# A nanobody against a Cellulomonas STAS domain

The target is a STAS domain-containing protein from Cellulomonas, possibly represented here by a single domain. The binder is a 119-residue nanobody, numbered sequentially along its chain.

Target sequence: MTSLSAGDGAGLIRADHAAPHRLVMSGEVDLAVVSTLRRELGVDDDPVRLAQALDGVDEVDMTEVTFADSSALGVIGALVLARQRAGVAPLRVVGAGMPVRSVLEISGMAAFLDLR

Starting nanobody: EVQLVESGGGLVQPGGSLRLSCAASGRTGFLVKRGWFRQAPGQEREFVALISKRGDSTDYSDSAKGRFTISRDNAKNTVYLQMNSLKPEDTGVYFCAATAIGDEEPDYWGQGTQVTVSS

The predicted pose of the binder on its target:
């Protein structure tokens, strides 16, 4: 196995150009990827500020995600909390594979999501 | 859905000033960078200035540093380029640009506004 960092399975978080309310995750979404997102948005580690910067997101497409850790779940959790506080429809999560789906269910987060 | 509309271009003498504006509309929440590019006749479009979503990070081309200032007014969803000490070399069409989360290159462009610096 390679000695290269987790970044070799390079993860990405991006807006869907056709549907900017949709956030697309792909690859290995870990702390490095989430830190890049926070830097792009100009926010610190505060989940409230992260959710405010992502105002308008109502869907996360995880179809191409191969790995997601607690950092990635933190992004989902920040959006869940913000939507709960605003009293709007649950965040949609699309295309989560069995490993990611299982973690969302075990963590209890699935109860606050529209899993598709 | 995202629309960018530039204004403020015109004819100005060398040494003069212009302020360009770029109003954004539509679903702009995922735009993480806003900026300006320009294109002179017979040349490729070149970077001028960039500002982050929160306004706390700016970047300028070498030709813009010290003369141009990019800023934004979040209440109006508008980005500005203050251009001072204008030179004939600054002549061109100035395009407003916006970059979405996760992209390094602009995803959205305005139609452009003409700036002509002529003695």
């Amino acid at each position: 196995m390679t000695s290269l960092s987790a970044g070799d399975g390079a993860g990405l978080i991006r807006a869907d150009h056709a549907a900017p309310h949709r956030l697309v995750m792909s690859g290995e979404v870990d702390l490095a990827v989430v830190s890049t997102l926070r830097r792009e948005l100009g926010v610190d580690d505060d989940p409230v500020r992260l959710a405010q910067a992502l105002d308008g997101v109502d869907e996360v497409d995880m179809t191409e995600v191969t790995f997601a850790d607690s950092s990635a779940l933190g992004v989902i959790g920040a959006l869940v909390l913000a939507r709960q506080r605003a009293g709007v429809a649950p965040l949609r999560v699309v295309g989560a594979g069995m490993p990611v789906r299982s973690v969302l269910e075990i963590s209890g987060m699935a109860a606050f999501l529209d899993l598709r | 859905e995202v629309q960018l509309v530039e204004s403020g271009g015109g004819l100005v003498q060398p040494g003069g000033s212009l302020r360009l504006s770029c109003a954004a509309s539509g679903r702009t929440g995922f735009l993480v960078k806003r900026g300006w590019f320009r294109q002179a006749p017979g040349q490729e479009r070149e970077f001028v200035a960039l500002i982050s979503k929160r306004g706390d990070s700016t970047d300028y081309s070498d030709s813009a540093k010290g003369r141009f200032t990019i800023s934004r007014d979040n209440a109006k969803n508008t980005v500005y380029l203050q251009m001072n000490s204008l030179k004939p070399e600054d002549t061109g069409v100035y395009f407003c640009a916006a970059t979405a989360i996760g992209d390094e290159e602009p995803d959205y462009w305005g139609q452009g506004t003409q700036v002509t610096v002529s003695s």

The site spans a target strand (I13 to A15), the following loop (H17, P20, H21), a helical face (L37, E40, L41) leading into G42, and the stretch from Q52 to V57. All structures and outcomes here are computed predictions, untested by experiment. Each candidate is compared with the baseline, the best design up to that point.

## I101S

Modeling suggests that, upon I101S, the binder loses affinity. The CDR3 isoleucine lies against target R14, L37 and L41, and its backbone hydrogen-bonds to that of A15. Serine yields no reliable placement, probably because it is too small and polar to cover this greasy patch.

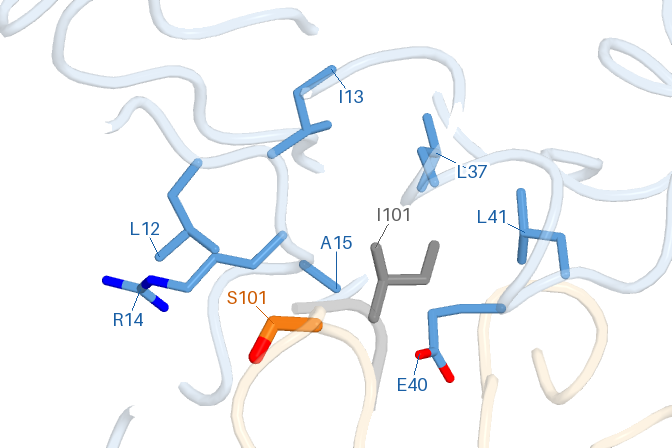
I101S near target R14, A15, L37 and L41, with the old side chain gray, the new one orange and target residues blue. In every panel, a dashed line is a polar contact in that particular model; the text follows the consensus of the predictions, so the two can differ.

## F30N

From what the model says, F30N likely diminishes binding. The CDR1 phenylalanine rests on target A15 and P20, whereas asparagine leaves the binding mode uncertain. These nonpolar neighbors presumably make poor partners for an amide.

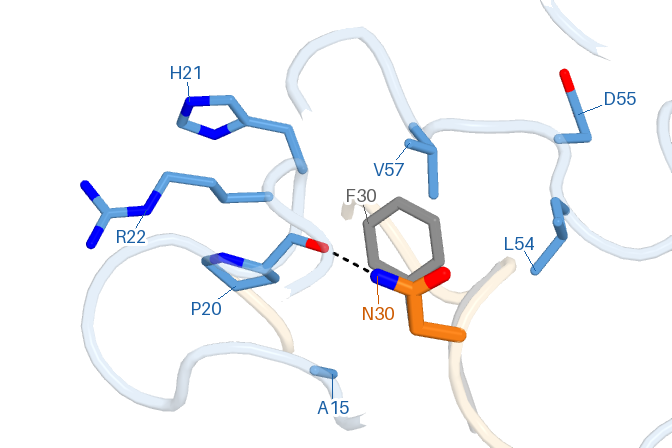
F30N near target A15, P20 and L54.

## G29A

Predicted binding after G29A remains comparable. Glycine in CDR1 grazes target A53, and alanine only brushes H21, A53 and D55. The methyl group seems to fit without adding much, and the baseline stands.

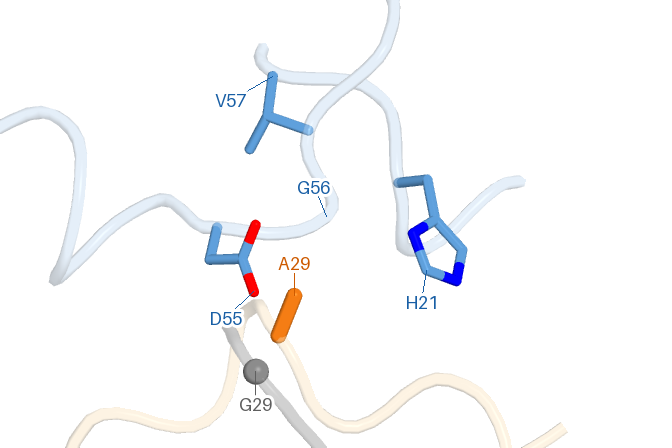
G29A near target H21 and D55.

## R27K and D107S

Modeling suggests that the binder retains its affinity upon R27K with D107S. In CDR1, lysine still touches target H21 but lacks arginine's hydrogen bond to it. In CDR3, serine preserves aspartate's contact and hydrogen bond with target H17, against which binder D103 now also rests. The pair is tolerated but not adopted.

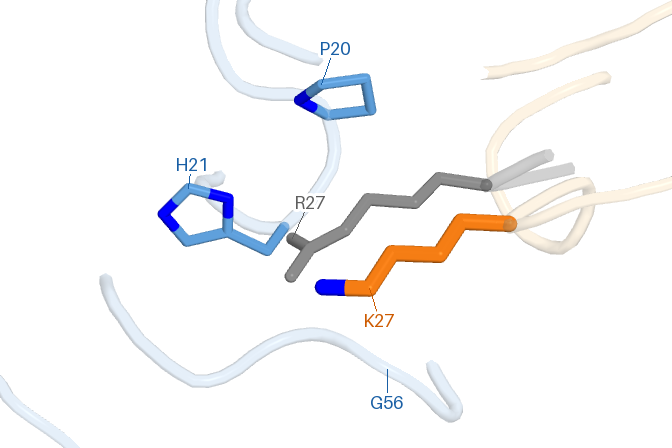
R27K near target P20, H21 and G56.

## R54N

According to the model, R54N likely has no effect on binding. Asparagine keeps this CDR2 position's hydrogen bond to the target G42 backbone, though not arginine's snug contact. Meanwhile, binder K53 reaches target A53 and binder I101 reaches target I13, perhaps compensating. Arginine stays.

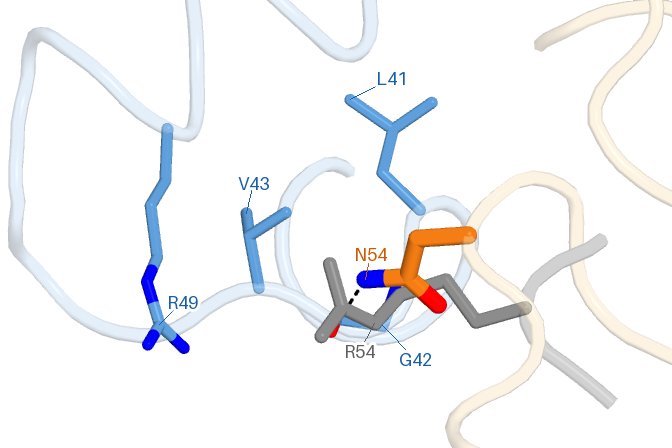
R54N near target L41, G42 and V43.

## G29N

Predicted binding improves after G29N. Where glycine only skims target A53, asparagine hydrogen-bonds to the backbone of A53 and D55. Its amide apparently satisfies exposed main-chain groups, which neither glycine nor alanine can do with a side chain. This candidate becomes the baseline.

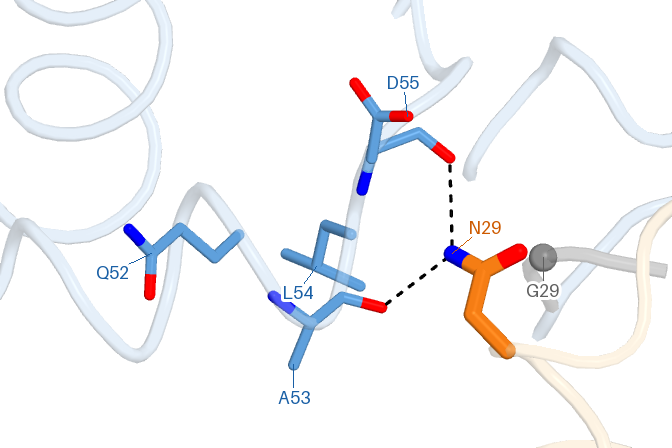
G29N near target A53, L54 and D55.

## D107Y

Modeling suggests that, upon D107Y, the binder gains affinity. Tyrosine gives up aspartate's hydrogen bond to target H17 but still lies against that residue. A flat aromatic ring may suit the histidine better than a small charged group does. Y107 joins the baseline.

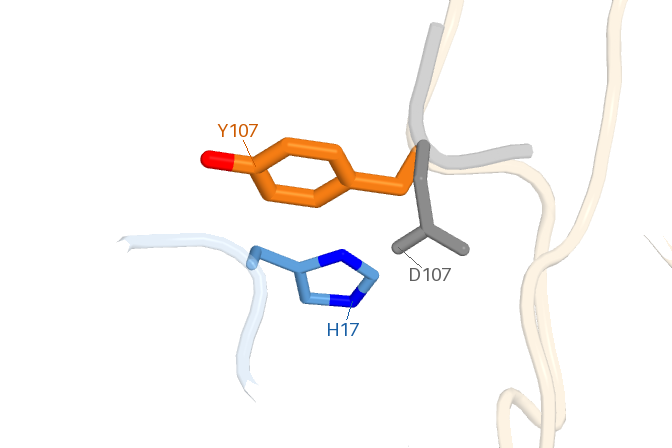
D107Y beside target H17.

## N29Y and D103L

The model indicates that N29Y with D103L likely diminishes binding sharply. Tyrosine trades the hydrogen bonds to target A53 and D55 for one to the P20 backbone, and spreads over P20 and L54 through V57. Leucine in CDR3 touches target R14 and H17 but cannot keep aspartate's hydrogen bond to H17. Binder I101 also loses target L37. The added bulk may displace better interactions, although neither replacement can be blamed alone.

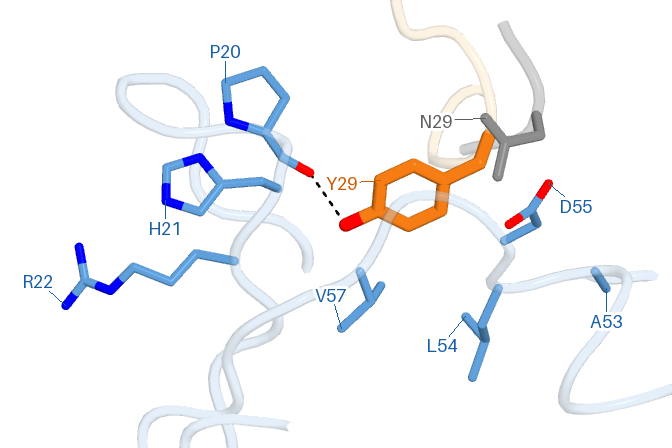
N29Y near target P20, A53, L54, D55 and V57.

## G102Y

Predicted binding deteriorates greatly after G102Y. This CDR3 glycine hydrogen-bonds through its backbone to target E40, and with tyrosine the model finds no dependable arrangement. Such a close main-chain approach probably leaves no room for a ring.

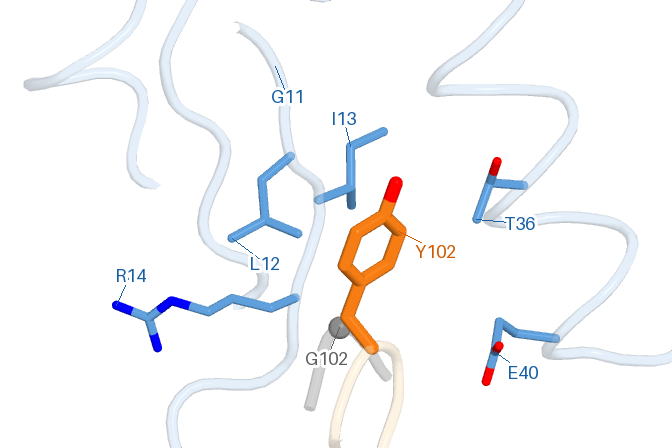
G102Y near target I13, R14 and E40.

## V32M

Modeling suggests that the binder loses affinity upon V32M. Valine in CDR1 sits against target E40. Methionine extends to L41 as well, but binder F30 loses touch with target A15. The longer, more flexible side chain may cost more than its reach earns.

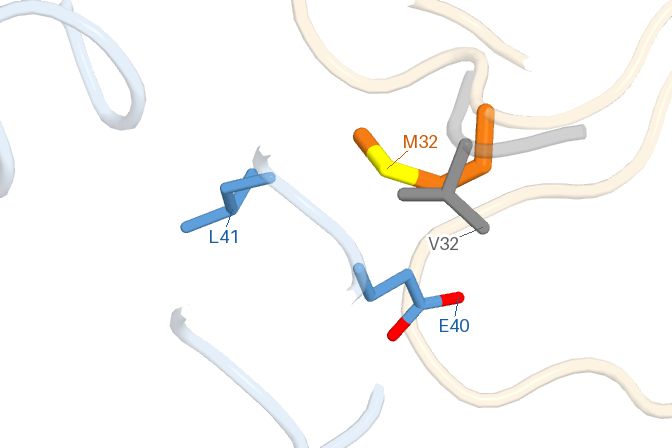
V32M beside target E40 and L41.

## R54H and Y107L

From what the model says, R54H with Y107L likely weakens binding severely. Histidine keeps arginine's contact with target G42 and adds a hydrogen bond to the L41 backbone. Leucine, like tyrosine, touches target H17. These contacts do not explain the drop, and the pairing hides each replacement's share.

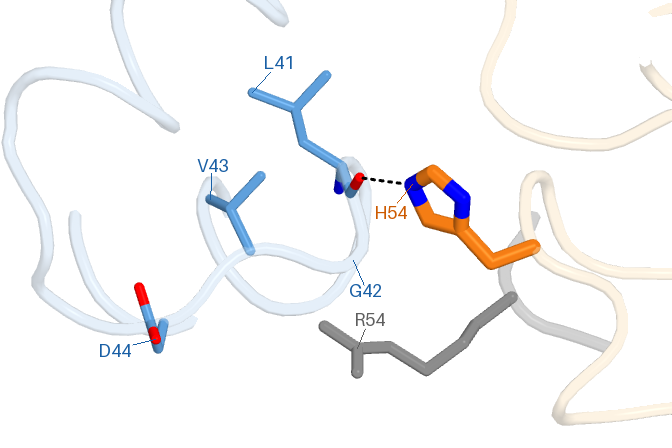
R54H near target L41 and G42.

## Y107F

Predicted binding after Y107F remains comparable. Phenylalanine rests on target H17 as tyrosine does, suggesting that the ring matters more than the hydroxyl. The baseline keeps tyrosine.

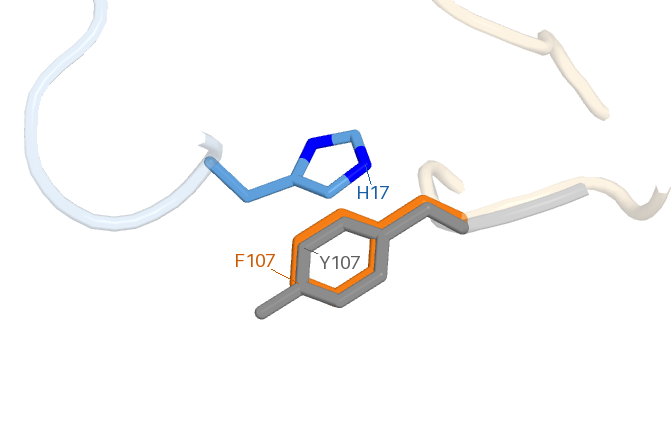
Y107F beside target H17.

## G102S

Modeling suggests that, upon G102S, the binder loses affinity. Serine retains the backbone hydrogen bond to target E40, touches L12 and R14, and hydrogen-bonds to the I13 backbone. However, the main-chain link between binder I101 and target A15 disappears. Even a small side chain seems to push CDR3 out of position.

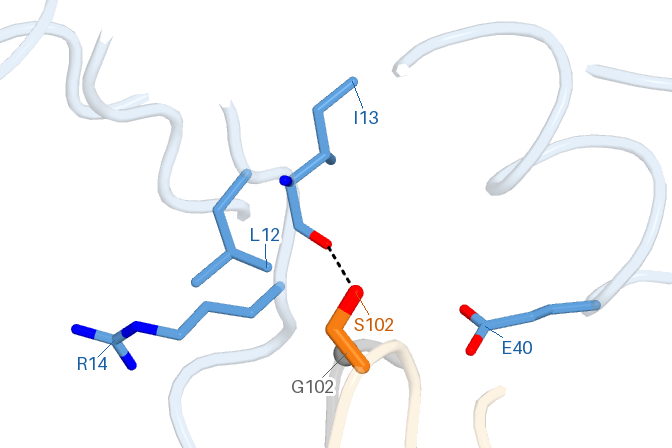
G102S near target L12, I13, R14 and E40.

## Y107I

By the model's account, Y107I likely diminishes binding. Isoleucine still meets target H17, so no partner is lost. Since phenylalanine is tolerated, the likely difference is shape: a branched aliphatic group offers the histidine no flat face.

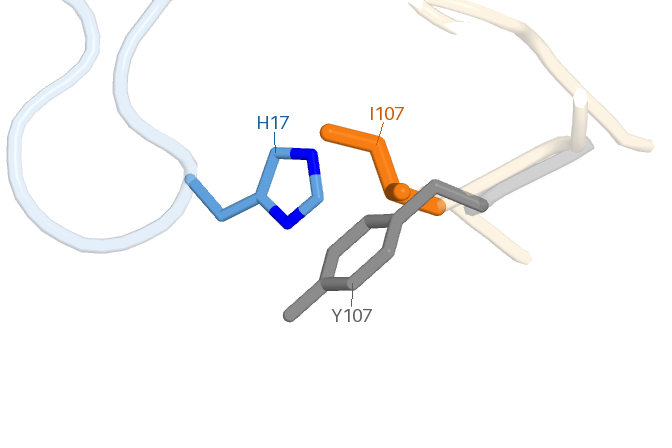
Y107I beside target H17.

## V32T and A100L

Predicted binding improves after V32T with A100L. Threonine, similar in size to valine but more polar, stays against target E40. In CDR3, alanine only grazes target A15 and H17, whereas leucine settles against H17. Binder F30 loses target A15, and binder I101 loses target L37. Better filling or better matched polarity could account for the gain, and both replacements enter the baseline.

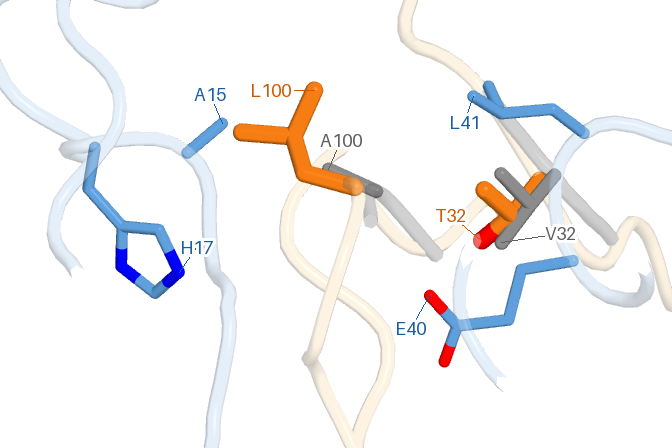
V32T and A100L near target A15, H17, E40 and L41.

## F30L and L100I

Modeling suggests that the binder gains affinity upon F30L with L100I. In the baseline, binder F30 touches target P20, H21, L54 and V57, and leucine keeps only L54 and V57. Isoleucine shifts position 100 from target H17 to A15 and P20. Binder R27 forms a salt bridge with target D55, and binder I101 gains target I13 and regains L37. The new side chains appear to share the nonpolar surface more effectively, though their contributions cannot be separated. Both are kept.

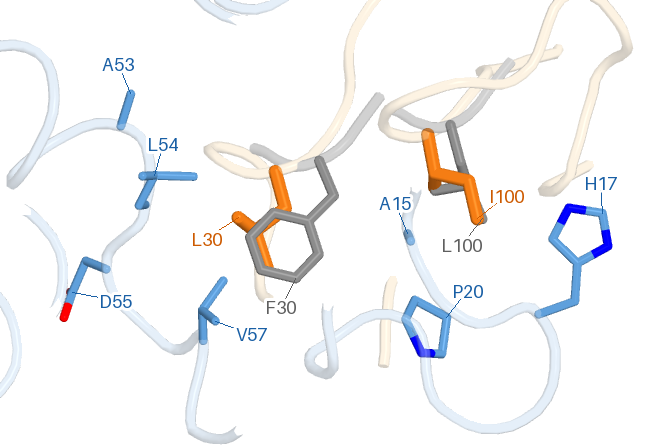
F30L and L100I near target A15, P20, L54 and V57.

## The resulting design

The best design carries G29N, F30L, V32T, A100I and D107Y. Its interface is modeled with confidence, and its predicted binding is far better than that of the starting nanobody.

Final nanobody: EVQLVESGGGLVQPGGSLRLSCAASGRTNLLTKRGWFRQAPGQEREFVALISKRGDSTDYSDSAKGRFTISRDNAKNTVYLQMNSLKPEDTGVYFCAATIIGDEEPYYWGQGTQVTVSS

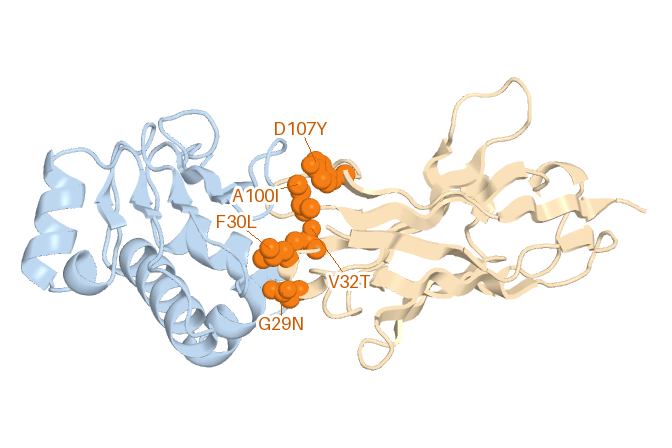
The final complex, with the target pale blue, the binder pale orange and side chains that differ from the start as orange spheres.

## What the target asks of a binder

The predictions favor a CDR3 that lies close along the target strand. Binder I101 covers target I13, R14, L37 and L41 while pairing with the A15 backbone, and G102 brings the main chain up to target E40. Target H17 is best met by an aromatic ring at binder position 107, with D103 supplying a hydrogen bond.

Hydrophobic side chains appear to suit binder positions 30 and 100, with L30 on target L54 and V57, and I100 on target A15 and P20. Binder N29 provides an amide for the backbone of target A53 and D55, and a compact residue at position 32 fits beside target E40. Binder R27 and R54 contribute at the edges, but tolerate lysine and asparagine respectively in the backgrounds tested.

The predictions disfavor small polar residues at binder positions 30 and 101, even a small side chain at 102, methionine at 32 and a branched aliphatic group at 107. Extra contacts offer no assurance of better predicted binding, particularly when they come at the expense of existing backbone hydrogen bonds.